# Reading a minibinder's interface with kinase-associated lipoprotein B

The starting design is a 93-residue minibinder that rests two helices and a long loop against kinase-associated lipoprotein B from Brevibacillus.

Target sequence: MSERSLQLGDIVTVRHRTGEYISEIIELTPSKALVKTLAVLTHPTQGDLHNLYETNVPLFHQRKAMAFLEKVYVPTAVLQPYSGEGVPSYPDSLQQALQKLEEQLRERGDEYANLALHQLTQLREEYFS

Starting design: MIEEIKKLIEKAIRSIAADEDAEDDANEIARLLKRLSKSGLREIKEFLLEKRRQLIKKGLIPIFGPYPHKRNASSYKDFFESILQLIDRLIAQ

The predicted pose of the binder on its target:
Amino acid sequence: MSERSLQLGDIVTVRHRTGEYISEIIELTPSKALVKTLAVLTHPTQGDLHNLYETNVPLFHQRKAMAFLEKVYVPTAVLQPYSGEGVPSYPDSLQQALQKLEEQLRERGDEYANLALHQLTQLREEYFS
Amino acid sequence: MIEEIKKLIEKAIRSIAADEDAEDDANEIARLLKRLSKSGLREIKEFLLEKRRQLIKKGLIPIFGPYPHKRNASSYKDFFESILQLIDRLIAQ
């Protein structure tokens, strides 16, 4: 079992604004890290960040998955070592994460799901056109 | 009220540039937009499109391809698209 500290260049999983990603550490301090997105594990939830799954909100936010190689600062504490057998390609990972979210929303089938699926239809066109 | 909305838009953009959350500002912008006339909505739409053009020109919002050196690209796109969709819906009512 490995318990070594995280280092520059390590491959990690990171949860950011309801999305989850495989990322590379490119800057690291005790409190925050700059990470670069390599793959999508979980596509972000659509709508209000503070009132998840609600339709009666001031703004129904569209939320893109972080793009390939997009960088973001995150708290160092949210990083987890990635232990998978390889990093999937970004296009394949995005397609699979998007399909999984779409299926979950179709199973949900309520007013929220319809609004969220509308956003994902638009995003799918942007991602794969 | 138009000037207040413009100031909130600029504040939200600064927050994203500083790696901060702009969700509360976006929600307040949305509340104020629902009170505007259609001509006010069109003025704000034009302002947003100009701000987005400036960010695209700076390379902070992609037209194509990945951004190996750009932070927060998805946050910028989410902000503009969410607000612009609301404006378009309000104008169409």

Binder helices 2 and 4 flank the target loop around P58 and L59, while the binder loop preceding helix 4 runs along the target strand containing E70 and K71. All structures and outcomes here are computed, and none has been checked by experiment.

## Helix 4 and the loop before it

Trial 1. Would a Q85S variant bind better or worse than the starting design?

Result: Far worse; predicted binding drops sharply. On helix 4, Q85 hydrogen-bonds to target Q119 and Q122. Serine keeps no stable contact, probably because it is too short to reach them.

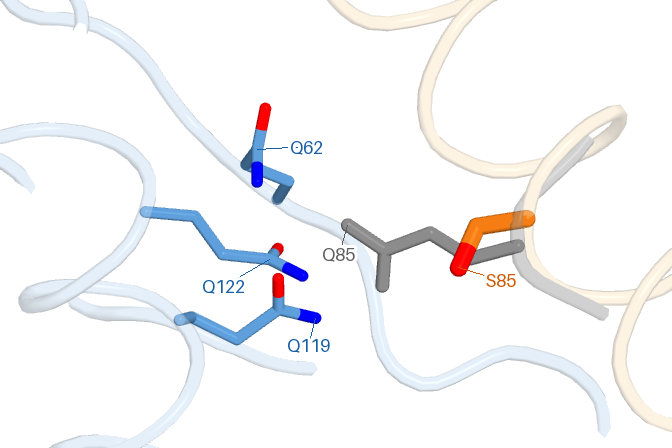
Q85S near target Q62, Q119 and Q122, with the old side chain gray, the new one orange and target residues blue. Only one of the repeated predictions is pictured each time, with dashes for its possible hydrogen bonds; the text follows the consensus of the predictions, so the two can differ.

Trial 2. True or false: would H69G cost the binder some binding?

Result: False; it gains predicted binding and becomes the running best. Histidine at this loop position only grazes target K71, and glycine only grazes target L69, so contacts don't explain the gain. Glycine may let the loop bend more comfortably.

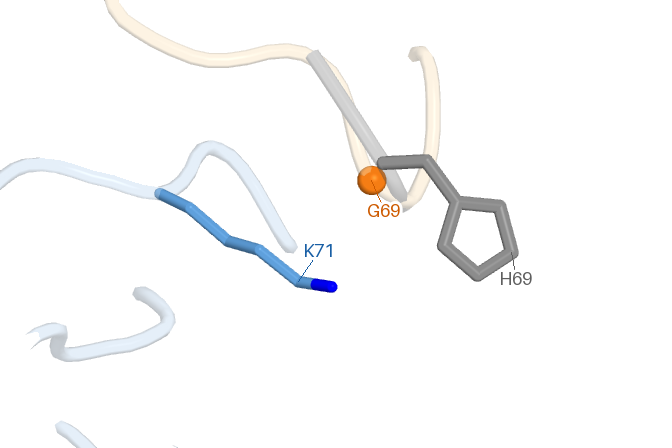
H69G beside target K71.

Trial 3. Is D78L predicted to strengthen or weaken binding?

Result: Predicted to weaken it greatly. D78, on helix 4, lies against target Q62, R63 and K64 and hydrogen-bonds to the K64 backbone. The leucine variant cannot be placed reliably on the target, suggesting that this polar site tolerates a greasy side chain poorly.

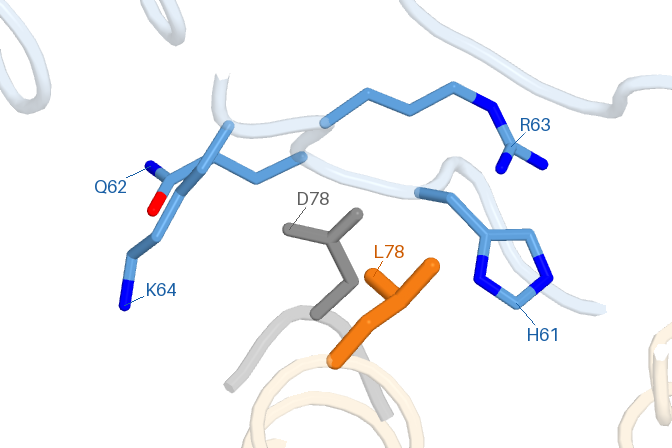
D78L with target H61, Q62, R63 and K64.

Trial 4. Any binding penalty from N72E+A73N?

Result: Yes, a large predicted penalty. Where the loop meets helix 4, the backbones of N72 and A73 hydrogen-bond to target K71 and E70, respectively. Both bonds disappear, and the new glutamate sits against target A67 and E70. Repulsion between the acids may contribute, though either change could be responsible.

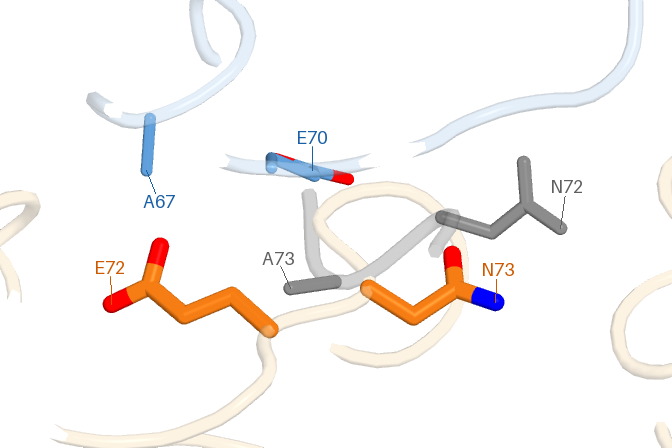
N72E+A73N near target A67 and E70, with the old binder overlaid on the new pose.

Trial 5. Is L86V favourable or unfavourable for binding?

Result: Unfavourable, by prediction. L86 on helix 4 makes a hydrophobic contact with target L59. Valine, one carbon shorter, merely brushes target P58 and L59, probably leaving that patch less well covered.

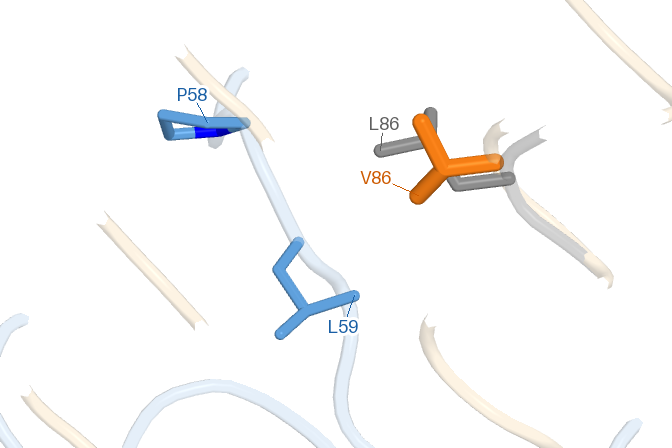
L86V beside target P58 and L59.

## The target's strands and nearby charges

Trial 6. Would R71M+E81Y bind better or worse than the running best?

Result: Much worse in the prediction. In the loop, methionine keeps arginine's contacts with target K71 and Y73 and adds L34. On helix 4, tyrosine retains the contact with target Q62 and adds a hydrogen bond to Q122. Binder D21 loses a salt bridge to target R17, but the contacts don't readily explain so large a drop.

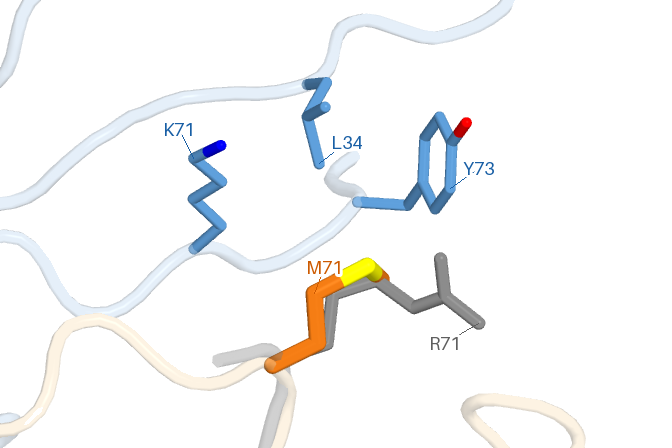
R71M with target L34, K71 and Y73.

Trial 7. True or false: does D19F give up some binding?

Result: True, predicted binding is lost. Loop residue D19 touches target Y73, and phenylalanine reaches V72 as well. However, binder R71 loses its contact with target Y73, and binder D21 its salt bridge to target R17. The ring may disturb its neighbours more than it helps.

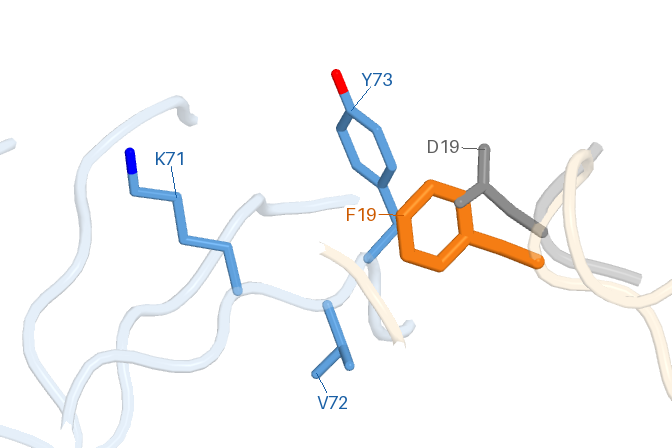
D19F beside target K71, V72 and Y73.

Trial 8. Is K70S+K77A expected to strengthen or weaken binding?

Result: Expected to strengthen it, and both changes join the running best. K77 on helix 4 forms a salt bridge with target E126 but also sits near the positive target K64. Alanine removes both interactions, and relief from repulsion may outweigh the lost bridge. Loop position 70 only skims the target before and after, though its contribution cannot be separated.

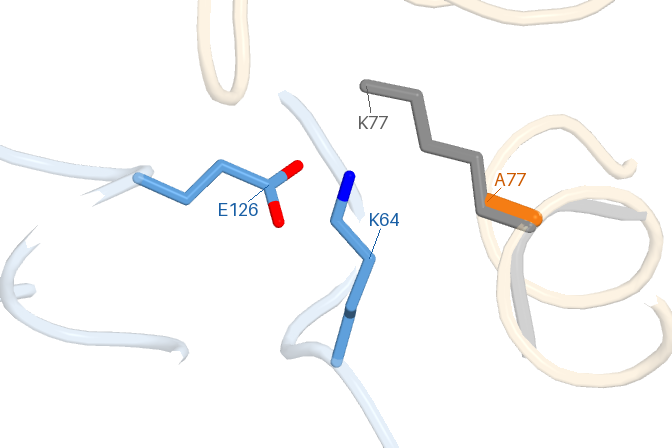
K77A with target K64 and E126.

Trial 9. Does S75Q carry a binding penalty?

Result: None predicted, and no bonus either. S75 on helix 4 hydrogen-bonds to target R17. Glutamine rests against that arginine instead, while binder E23 gains a salt bridge to it, perhaps compensating. The running best keeps serine.

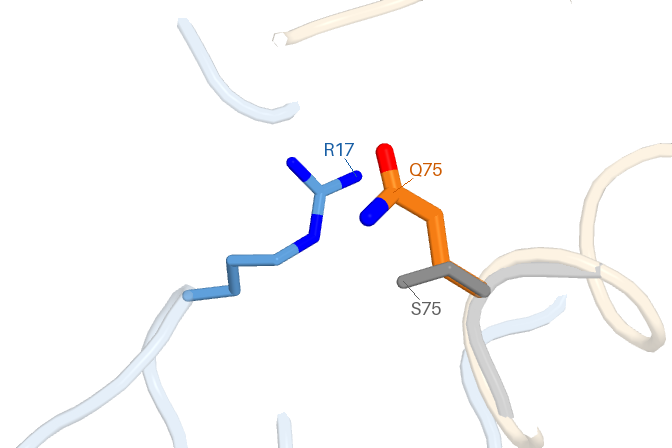
S75Q beside target R17.

## The long loop and the start of helix 4

Trial 10. Is F64N+G65Y favourable or unfavourable?

Result: Favourable for predicted binding, and the pair is carried forward. G65 scarcely reaches the target, whereas tyrosine nestles against target K64, A67, E126 and Y127 and hydrogen-bonds to the backbones of A65 and A67. Position 64 has no lasting contact either way, so tyrosine's ring and hydroxyl are the likelier source of the gain, although neither change is tested alone.

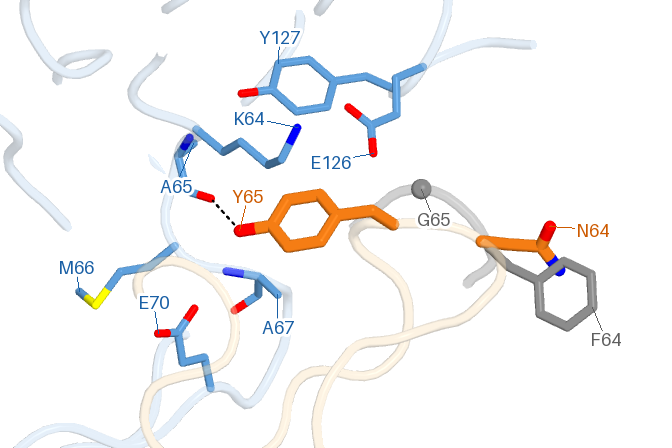
F64N+G65Y with target K64, A65, M66, A67, E70, E126 and Y127.

Trial 11. Would R71E+S75A bind better or worse than the running best?

Result: Neither; predicted binding is about the same, and the pair is not kept. Binder position 71 still touches target K71 despite its reversed charge. Alanine gives up serine's hydrogen bond to target R17, so that bond is either dispensable or offset by the other change.

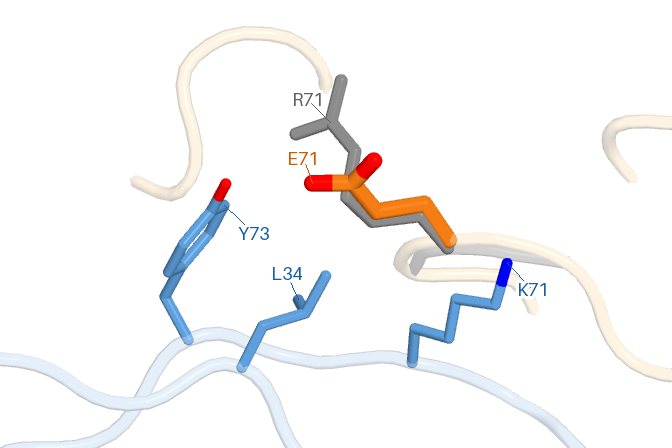
R71E with target L34, K71 and Y73.

Trial 12. True or false: would R71E+S75N cost some binding?

Result: False; predicted binding is retained, and the running best stands. Glutamate again contacts target K71, while asparagine preserves the hydrogen bond to target R17. Similar outcomes with and without that bond suggest it contributes little.

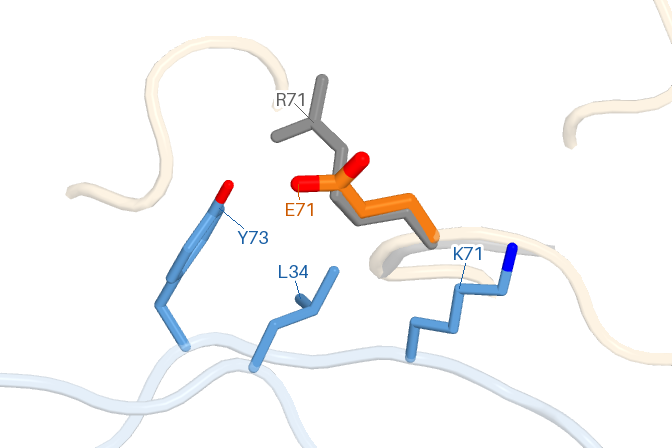
R71E in this variant, near target L34, K71 and Y73.

Trial 13. Is P66I+S70Y predicted to strengthen or weaken binding?

Result: Predicted to weaken it severely. P66 fits against target A67, Y90 and Y127 and shares a backbone hydrogen bond with F68. Isoleucine keeps only a glancing contact with target F68, and binder Y65 and Y67 lose contacts too. Position 70 remains marginal. Proline's rigidity may hold the loop in shape, but the new tyrosine could share the blame.

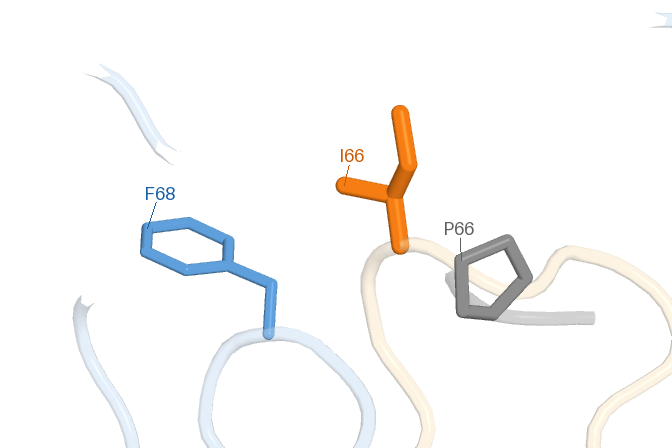
P66I near target F68, with the old binder overlaid on the new pose.

Trial 14. Any binding penalty from A73Y?

Result: Yes, a predicted penalty. The new tyrosine preserves alanine's contacts with target E70 and adds K64 and A67. Yet binder Y65 and P66 lose their hydrogen bonds to target A67 and F68, respectively, suggesting that bulk at the start of helix 4 crowds the loop.

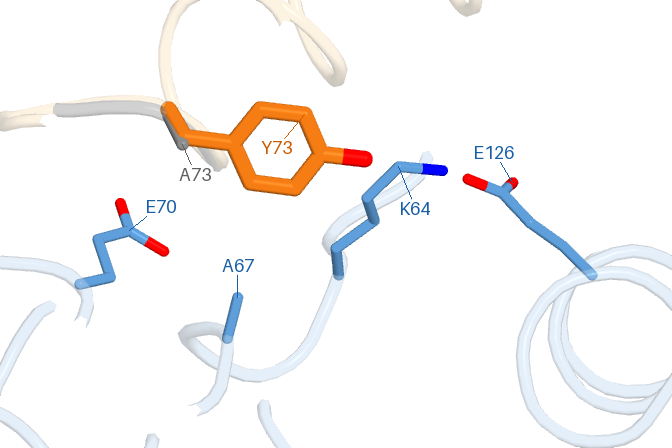
A73Y with target K64, A67, E70 and E126.

Trial 15. Is P66W favourable or unfavourable for binding?

Result: Unfavourable, as modelled. Tryptophan reaches target Y90, P91 and F128 and hydrogen-bonds to the Y127 backbone. It forfeits proline's backbone bond to target F68, however, and binder Y67 leaves target F68 and Y90. The large ring seems to gain its contacts at the expense of the loop's fit.

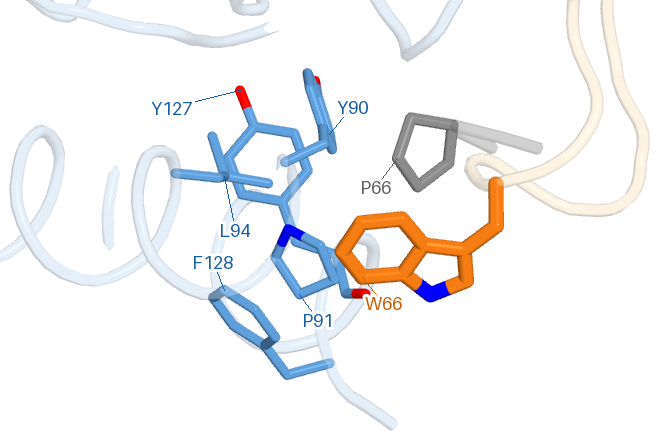
P66W near target Y90, P91, L94, Y127 and F128, with the old binder overlaid on the new pose.

## The helices around the target loop

Trial 16. Would N27I+D78N bind better or worse than the running best?

Result: Neither; predicted binding holds about level, and the pair is left out. On helix 2, isoleucine touches target P58 as N27 does. Asparagine at 78 loses contact with target Q62 but keeps R63, K64 and the hydrogen bond to the K64 backbone. Set beside D78L, this suggests that hydrogen bonding matters more here than negative charge.

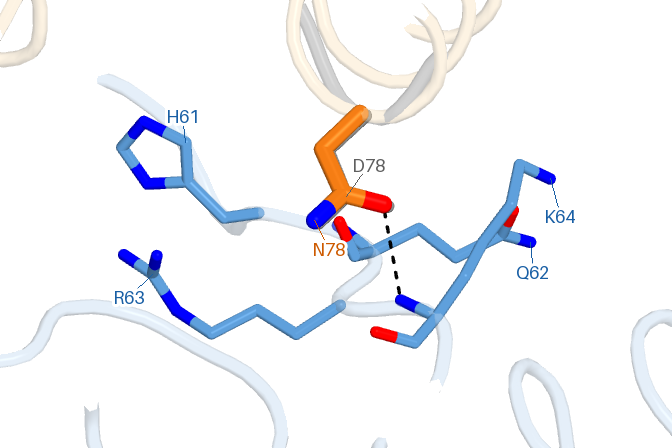
D78N with target H61, Q62, R63 and K64.

## What this target wants

The best design overall comes from trial 10 and carries F64N+G65Y+H69G+K70S+K77A. It is predicted to bind far better than the start, with a confidently modelled interface.

Final design: MIEEIKKLIEKAIRSIAADEDAEDDANEIARLLKRLSKSGLREIKEFLLEKRRQLIKKGLIPINYPYPGSRNASSYADFFESILQLIDRLIAQ

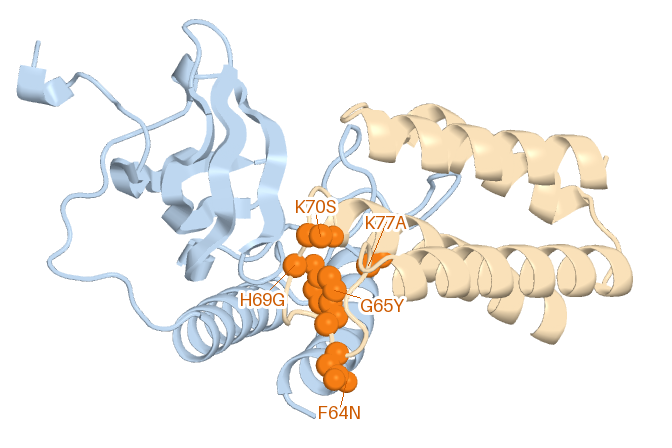
The whole final complex, with the target pale blue, the binder pale orange and side chains that differ from the start as orange spheres.

On helix 4, the predictions favour a compact hydrogen-bonding side chain at 78, glutamine's reach at 85, and leucine at 86 against target L59. Alanine suits 73 and, alongside serine at 70, also 77, where it avoids a like charge near target K64. Position 75 appears tolerant.

In the binder loop, they favour tyrosine at 65 (tested with asparagine at 64), proline at 66 and glycine at 69, with backbone hydrogen bonds to target F68, E70 and K71 intact. They argue against shortening 85 or 86, putting a hydrophobic side chain at 78, or adding large rings at 19, 66 or 73, where new contacts come at the cost of existing ones.